Client: Which surface of the target, a PqqD family protein from Aromatoleum sp., does this antibody Fv cover?

Consultant: It covers a set of strands, their adjoining loops and a neighboring helical face. All the structures and binding effects we discuss are computed predictions, not measurements.

Client: Here is the target: MRSVTKNHDYAPTVLPDGSWILFNAETASTVVVTPPAGIYWELCDGVRTQSAIFRTMCQLYPEQSSETIRTDIDRMTEQLADLGLLQVGTFLSVMEA

And the starting design: VH: QVQLLQGGAGLLKPSETLSLTCAVYGGSTSDYVWSWIRQPPGKGLEWIGEISKSGKTKYNPSLESRISISVDTSKNQVFLRVRFVTAADTAVYFCSGPSRKTRFLGVLDIWGQGTMVTVSS VL: DIVMTQSPLSLPVTPGEPASISCRSSQSSPLSFVKMVVVWYLQKPGQAPHLLIYLTSTRHSGVPGRFSGSGSGTDFTLKISRVEVEDVGVYYCMQNLKNPKTFGQGTKLEIK

Computed backbone of the complex, before any changes:
């Protein structure tokens, strides 16, 4: 099971065009992301399961196939983690262990 | 409004250590990220590095082995040191930071007046 | 390092005419969900640079409306709708997506 949690050192601001600024006050790092990436980042709160995040993304983008949304989630995870905006770990589920 | 006033020695010999100061007025050094930028005569701007609110530093890899940036909160000053200078370090040096309105934007909003540093032979 | 390439490097203009400065980043948008944005600075003769445009298109406080920024991906543009004599100086674009922060080479705008 993959765990994906936003880096809480970043604070979001949503721009008029729907883009998100993710700002780290500690380092003054600023990253601008697309609306789907901002929403995905916010949903990665450490409480929601990946299943719940997927369902929410499907509800928000009903014109997209579920296959496309899964692919986009994987890409968003990789890209945002590469910039330090997400933390990705692997752990055994308490229910499965 | 934050204002930045620079000081430090302007003429050095090769191998000496460049030491520059940036005094912060109208704000606290502990509230913002502070940056140093340089500009060789007739050339463009080069980002040297920055120091975070907590004192963590990030440096341009091209200079990293020779530079340090620090803050003295009691004097409300930011410092730049460049060791083992050569003629290539001849430049105008600027300190910079955000304003209150731009503090979330990662931009260089407020600039010091610049300090010309010349490294002679 | 991300290289920012400006064009032209020298831009002589007649007052009242438009001016346009291009800035291109060395990386195509390598991240489909992350947007490259640029910051524009003007360095007037004998002065420190000052902030004109951030987030590609947002004018900083006090910047005249004749300045506008645009662009996306790797290609960005600063436009001056009608150049005034006070606009002379060197214009720099900057990226702050990845460290080290990098500037374009500068575009010297001068009056013919």
């Amino acid at each position: 099971m993959r765990s994906v949690t936003k880096n809480h050192d970043y604070a979001p601001t949503v721009l008029p065009d729907g883009s998100w600024i993710l700002f780290n006050a500690e380092t003054a790092s600023t990253v601008v992301v697309t609306p789907p990436a901002g929403i995905y980042w916010e949903l990665c709160d450490g409480v929601r399961t990946q299943s719940a995040i997927f369902r929410t993304m499907c509800q928000l983008y009903p014109e997209q196939s579920s296959e496309t949304i899964r692919t986009d989630i994987d890409r968003m995870t990789e890209q945002l983690a590469d910039l330090g905006l997400l933390q990705v770990g692997t752990f055994l589920s308490v229910m499965e262990a | 409004q934050v204002q930045l006033l620079q000081g430090g020695a302007g003429l050095l010999k090769p191998s000496e250590t460049l030491s520059l100061t940036c005094a912060v007025y109208g704000g606290s050094t502990s509230d913002y990220v502070w940056s140093w930028i340089r500009q060789p005569p007739g050339k463009g701007l080069e980002w040297i590095g920055e120091i975070s609110k907590s004192g963590k530093t990030k440096y341009n890899p091209s200079l990293e082995s020779r530079i340090s940036i620090s803050v003295d909160t009691s004097k409300n000053q930011v410092f730049l040191r460049v060791r083992f200078v050569t003629a290539a370090d001849t430049a105008v040096y600027f300190c910079s930071g955000p304003s209150r309105k731009t503090r979330f934007l990662g931009v260089l909003d407020i600039w010091g007046q610049g300090t010309m540093v010349t490294v002679s032979s | 390092d991300i290289v920012m390439t400006q064009s032209p490097l020298s831009l002589p203009v007649t007052p009242g005419e438009p001016a346009s400065i291009s800035c291109r980043s060395s990386q195509s948008s390598p991240l489909s969900f992350v947007k490259m944005v640029v910051v524009w600075y003007l360095q007037k003769p004998g002065q420190a640079p000052h902030l004109l445009i951030y987030l590609t298109s947002t004018r900083h406080s006090g910047v005249p409306g004749r300045f506008s920024g645009s662009g996306s991906g790797t290609d960005f543009t600063l436009k001056i709708s009608r150049v005034e004599v006070e606009d002379v100086g060197v214009y720099y674009c900057m990226q702050n997506l990845k460290n080290p922060k990098t500037f374009g080479q500068g575009t010297k705008l001068e009056i013919k």

Consultant: Numbering runs sequentially along each chain. Binder residues carry VH or VL, and all others belong to the target.

Client: What happens with threonine in place of VH Lys56, in CDR-H2?

Consultant: It comes out behind in the prediction. Lysine only grazes Glu26, and threonine makes no consistent contact. A positive charge near that glutamate may be useful even at a distance.

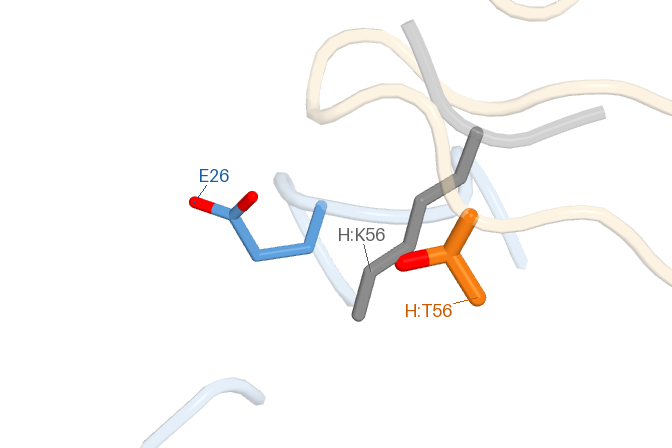
Threonine in place of VH Lys56 near Glu26, with the old side chain gray, the new one orange and target residues blue. These views use one predicted model apiece and draw its polar contacts as dashes; some don't hold up in repeat predictions, and the text doesn't count them.

Client: And lysine in place of VH Ser54, in the same loop?

Consultant: It underperforms in silico. Serine hydrogen-bonds to Glu26, whereas lysine lies against it and forms a salt bridge. Ordering a long, flexible side chain may cost more than the charge pairing returns.

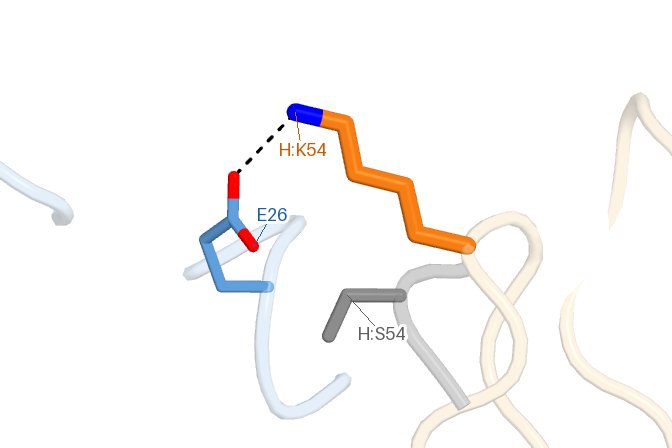
Lysine in place of VH Ser54, beside Glu26.

Client: Suppose one step puts serine in place of VH Arg103, arginine in place of VL Ser32, asparagine in place of VL Phe33 and alanine in place of VL Leu97.

Consultant: That is inferior by the score. VL Arg32 trades a hydrogen bond to Gln79 for a salt bridge with Asp72. VL Phe33, in CDR-L1, nestles among Ala37, Asp72, Arg75, Met76 and Gln79, but asparagine keeps only Met76 of these, while bonding to Thr34. The other positions touch lightly before and after. Lost ring packing is a plausible cause, though it is not isolated.

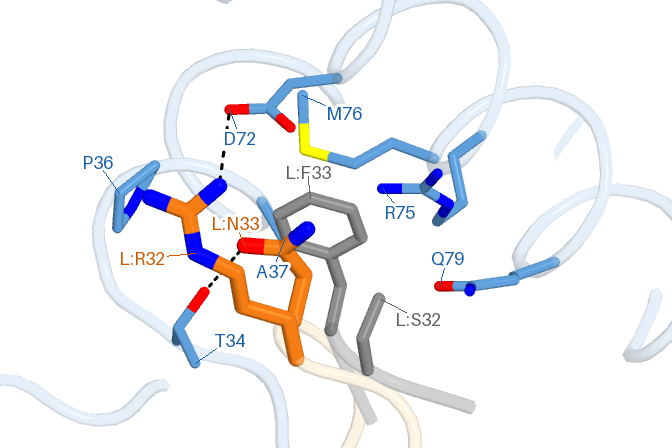
Arginine and asparagine in place of VL Ser32 and Phe33, with Thr34, Asp72, Met76 and Gln79.

Client: What about alanine in place of VH Glu50, methionine in place of VH Phe104, isoleucine in place of VH Leu105 and proline in place of VL Val34?

Consultant: They are predicted to destabilize the complex severely, leaving no reliable pose to inspect. In the incumbent, VH Phe104 and Leu105 bond through their backbones to Thr30, and VL Val34 rests on Leu83. Proline might distort CDR-L1, but blame cannot be assigned.

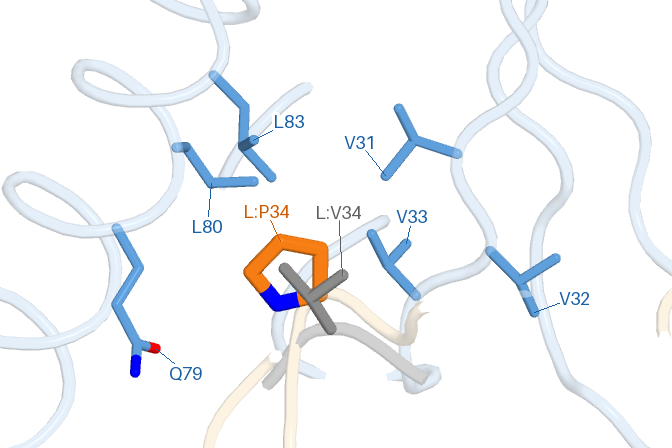
Proline in place of VL Val34, near Val31, Val32 and Leu83.

Client: And asparagine in place of VH Val33, tyrosine in place of VH Lys53, aspartate in place of VH Phe104 and leucine in place of VL Phe33?

Consultant: This step falls far behind in the prediction, also without a trustworthy pose. VH Val33 ordinarily meets Thr27 and Ala28, and VH Phe104 meets Phe23. Making both polar while removing the VL ring may sacrifice too much hydrophobic contact.

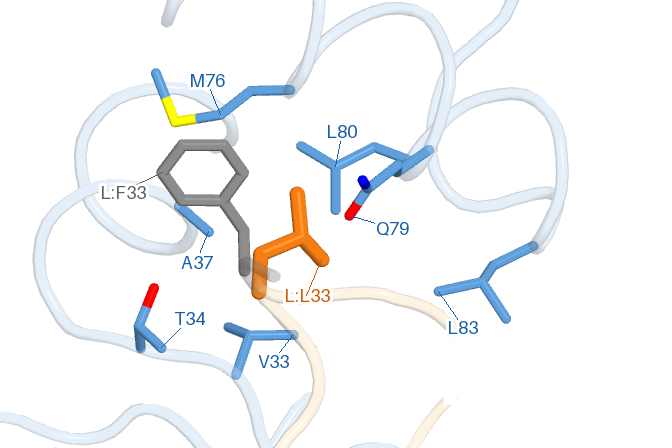
Leucine in place of VL Phe33, near Ala37, Met76 and Gln79.

Client: How does aspartate in place of VH Ser54 fare?

Consultant: It is expected to hurt badly. The hydrogen bond to Glu26 gives way to two neighboring negative charges, which presumably repel. Given the lysine result, a small, neutral donor seems to suit this position.

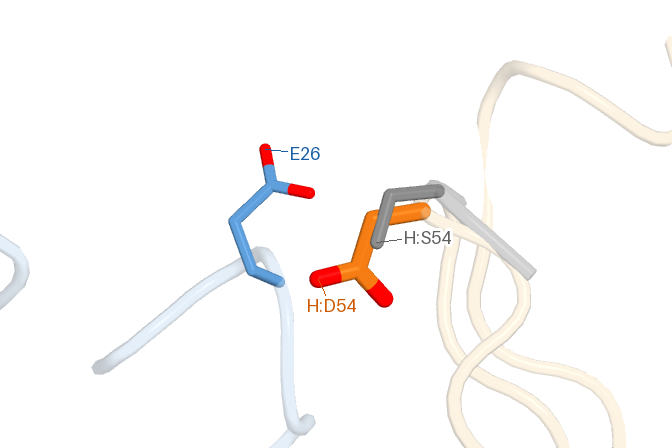
Aspartate in place of VH Ser54, beside Glu26.

Client: Arginine in place of VL Lys98, in CDR-L3?

Consultant: It outperforms in silico and becomes the incumbent. Arginine keeps lysine's contact with Leu83 and adds a salt bridge to Asp82, probably because its broad guanidinium group reaches the carboxylate more readily.

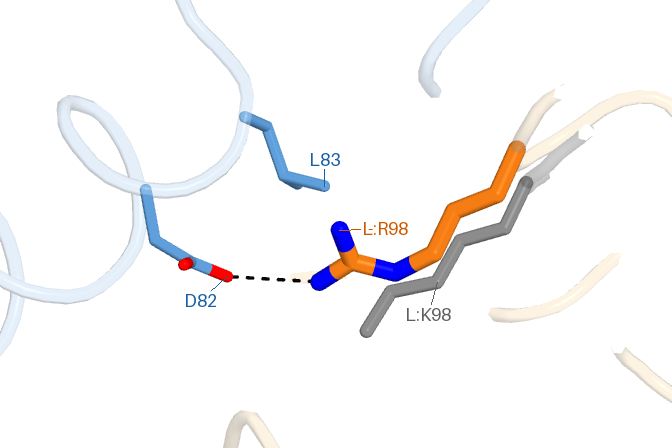
Arginine in place of VL Lys98, with Asp82 and Leu83.

Client: Serine in place of VH Gly106, in CDR-H3?

Consultant: The prediction is about level, so glycine stays. Either residue bonds to Thr30 through its backbone, which needs no side chain. A new hydrogen bond from VH Lys53 to the Ala25 backbone brings no evident benefit.

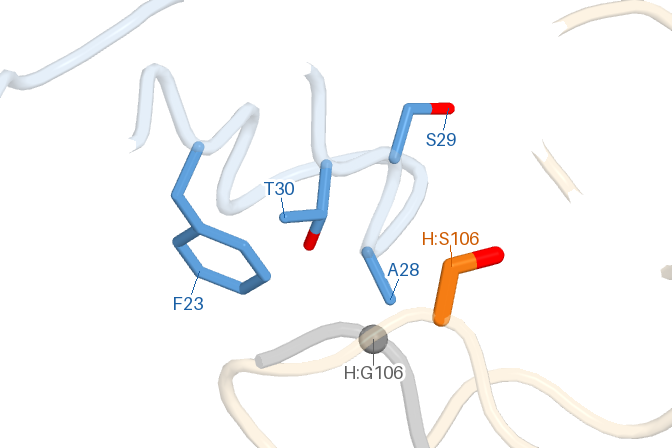
Serine in place of VH Gly106, near Phe23, Ala28 and Thr30.

Client: Take a step within VH: histidine in place of Lys53, glutamate in place of Arg103, alanine in place of Val107 and phenylalanine in place of Leu108.

Consultant: The set is superior by the score, and all of it carries forward. Where lysine only brushes Ala25 and Glu26, VH His53 bonds to the Ala25 backbone and leans on Glu26. VH Glu103 sits closer against Phe23, and VH Phe104 gains contact with Ile21. VH positions 107 and 108 make no lasting target contact either way. A snugger fit may explain the gain, but no single substitution earns the credit.

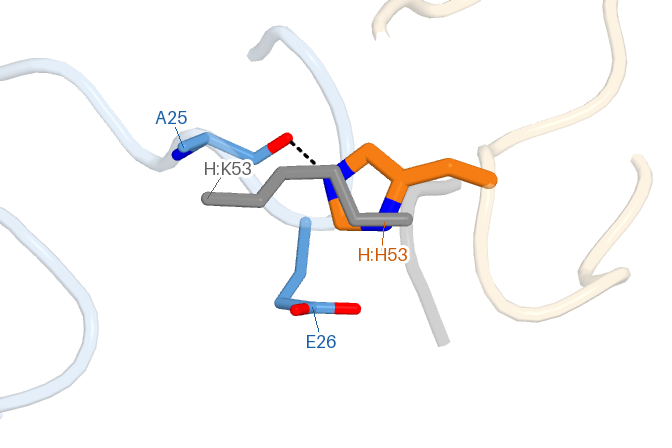
Histidine in place of VH Lys53, with Ala25 and Glu26.

Client: Alanine in place of VL Ser32?

Consultant: That comes out behind in the prediction. Serine hydrogen-bonds to Arg75 and, through its backbone, to Gln79, while alanine merely skims them. This polar edge may prefer a polar partner.

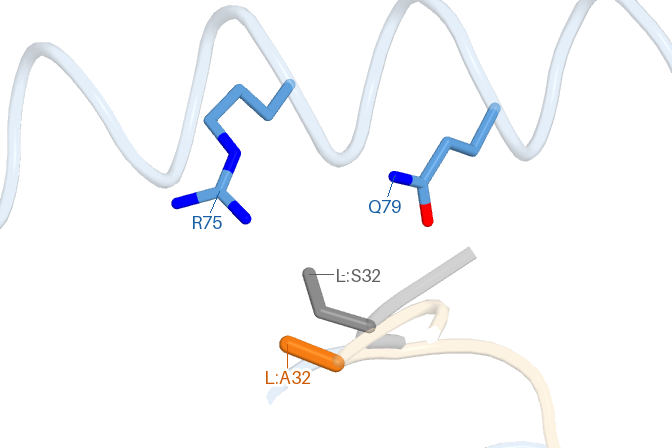
Alanine in place of VL Ser32, with Arg75 and Gln79.

Client: Proline in place of VH Thr102, in CDR-H3?

Consultant: It is predicted to stabilize the complex and joins the incumbent. Threonine has no persistent contact, but proline lies against Phe23, taking over from VH Glu103 and Phe104. VH Leu105 replaces Phe104 against Ile21, VH Pro98 meets Ala28, and VH Arg100 bonds to the Ala25 backbone. Proline rings suit aromatic faces, and this one may also stiffen the loop favorably.

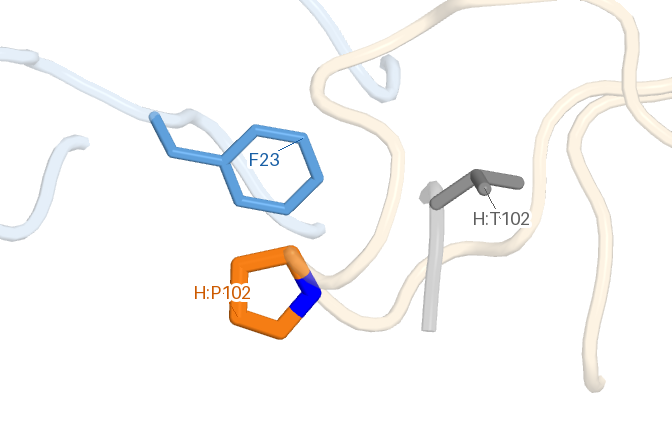
Proline in place of VH Thr102 beside Phe23, with the old binder laid onto the new pose.

Client: Isoleucine in place of VL Leu31?

Consultant: It ties by the score, so leucine remains. Leucine rests against Gln79, while isoleucine only grazes Arg75, and VL Phe33 also loses its packing with Gln79. Those contacts appear dispensable.

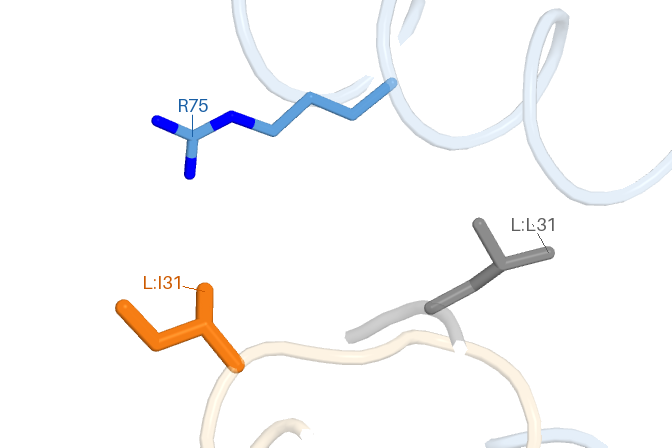
Isoleucine in place of VL Leu31 near Arg75, with the old binder laid onto the new pose.

Client: Isoleucine in place of VH Pro98?

Consultant: Little difference is expected, and proline is retained. Both cover Ala28. VH Leu105 loses Ile21 and Thr30, while VH Phe104 picks up Thr13 and Ile21 and VH His53 leans on Glu26, so the changes may cancel.

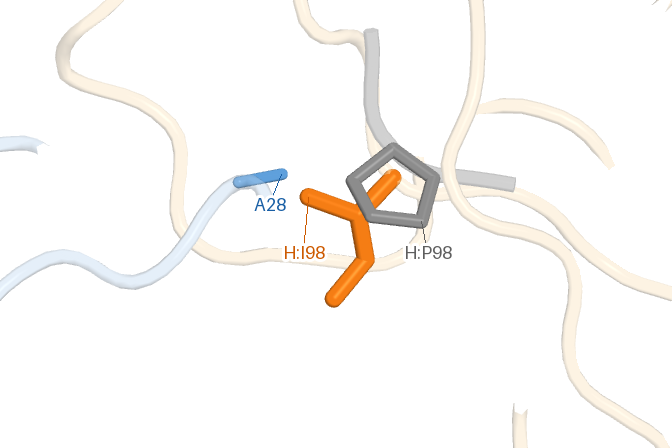
Isoleucine in place of VH Pro98, beside Ala28.

Client: What of leucine in place of VH Val33, histidine in place of VH Pro98, tyrosine in place of VL Phe33 and leucine in place of VL Val34?

Consultant: Together they underperform heavily in silico. VL Tyr33 gains a hydrogen bond to Asp72 but loses Ala37 and Gln79, and the other substituted positions keep their partners. VH Leu105 loses its bond to Thr30, and VL Leu97 comes away from Val31 and Leu83. The combined bulk may unseat the loops.

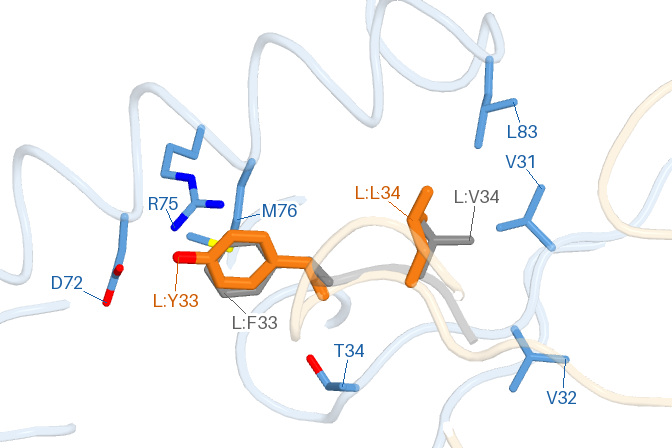
Tyrosine and leucine in place of VL Phe33 and Val34, with Asp72, Arg75, Met76 and Leu83.

Client: And valine in place of VH Pro98, proline in place of VH Leu105, leucine in place of VL Phe33 and glutamate in place of VL Arg98?

Consultant: That is far inferior by the score. VL Glu98 loses Asp82 and Leu83, as might be expected of an acid facing an acid. VL Leu33 reaches Leu80 but gives up Asp72 and Arg75. VH Pro105, lacking an amide hydrogen, loses the Thr30 backbone bond, while VH Val98 still covers Ala28. Several of these losses could contribute.

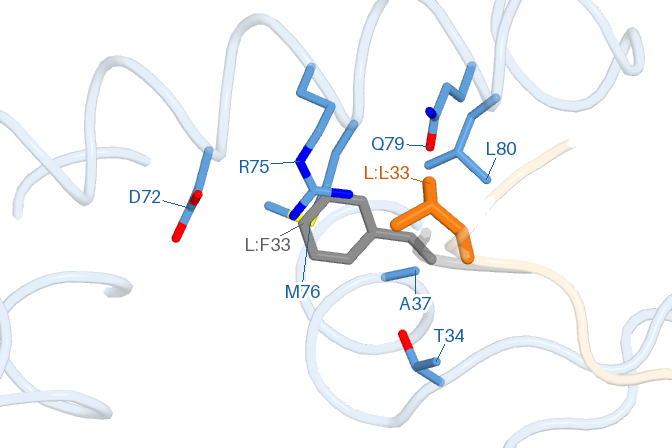
Leucine in place of VL Phe33, among Ala37, Met76, Gln79 and Leu80.

Client: Within VH, what about tyrosine in place of Lys101, serine in place of Pro102, isoleucine in place of Leu105 and arginine in place of Gly106?

Consultant: The combination is expected to hurt greatly. VH Arg106 spreads over Phe23, Ala28, Ser29 and Thr30, but the other substituted residues make no stable contact. Proline's hold on Phe23 and leucine's on Ile21 and Thr30 disappear. Arginine may crowd its neighbors out, though this step cannot establish that.

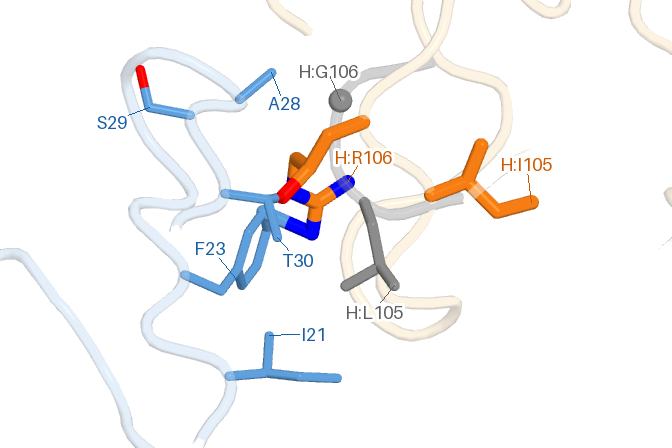
Isoleucine and arginine in place of VH Leu105 and Gly106, with Ile21, Phe23 and Thr30.

Client: Arginine in place of VL Val37?

Consultant: It is predicted to destabilize the complex sharply. Both residues touch Val32, so the contacts alone do not explain it. A large, charged side chain may be hard to accommodate against this nonpolar spot.

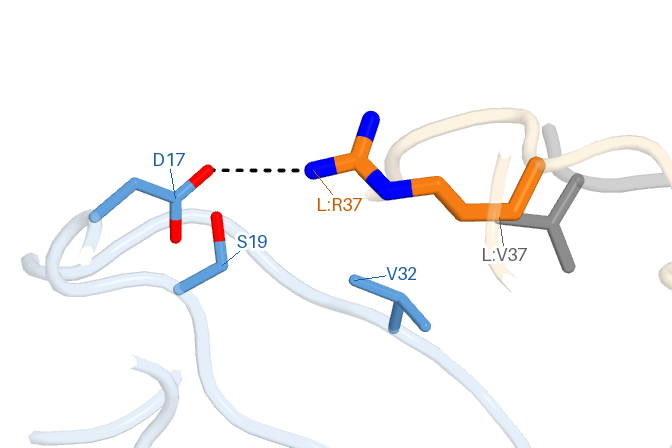
Arginine in place of VL Val37, near Asp17, Ser19 and Val32.

Client: Asparagine in place of VL Ser32?

Consultant: It performs about equally in silico, so serine stays. The hydrogen bonds to Gln79 vanish, leaving only light contact. Since alanine fares worse, polarity may matter more here than any particular bond.

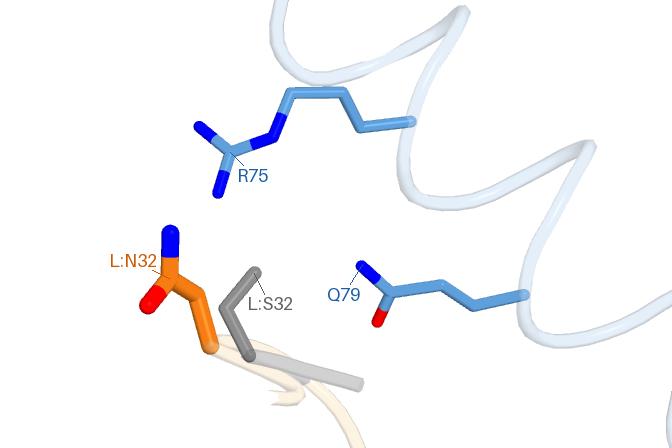
Asparagine in place of VL Ser32, with Arg75 and Gln79.

Client: Which design is best overall?

Consultant: The incumbent with VH His53, Pro102, Glu103, Ala107 and Phe108 and VL Arg98. It comes out far ahead of the start in the prediction, with a confidently modelled interface.

Its sequence is: VH: QVQLLQGGAGLLKPSETLSLTCAVYGGSTSDYVWSWIRQPPGKGLEWIGEISHSGKTKYNPSLESRISISVDTSKNQVFLRVRFVTAADTAVYFCSGPSRKPEFLGAFDIWGQGTMVTVSS VL: DIVMTQSPLSLPVTPGEPASISCRSSQSSPLSFVKMVVVWYLQKPGQAPHLLIYLTSTRHSGVPGRFSGSGSGTDFTLKISRVEVEDVGVYYCMQNLRNPKTFGQGTKLEIK

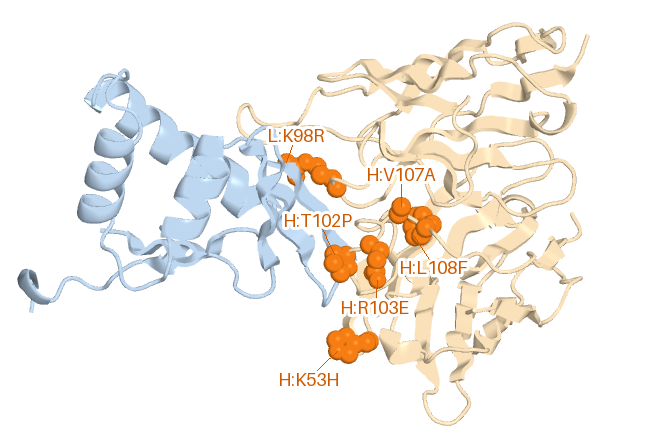
The final complex, with the target pale blue, the binder pale orange and side chains that differ from the start as orange spheres.

Client: So what does this target want from a binder?

Consultant: On the helical face, the predictions favor arginine at VL 98 for Asp82 and a polar residue at VL 32. They also support keeping VL Phe33 against Met76 and its neighbors, although its replacements all come with other substitutions. Along the strands, they favor compact, nonpolar VL Val37 at Val32 and VH Pro102 at Phe23. The best model also holds VH Leu105 against Ile21 and Thr30, with VL Lys35 pairing with Asp17 and bonding to the Val32 backbone. Around Glu26, they favor a small, neutral donor at VH 54 and lysine at VH 56. They argue against charge at VH 54, especially negative charge, against arginine at VL 37, and against assuming that every new salt bridge helps.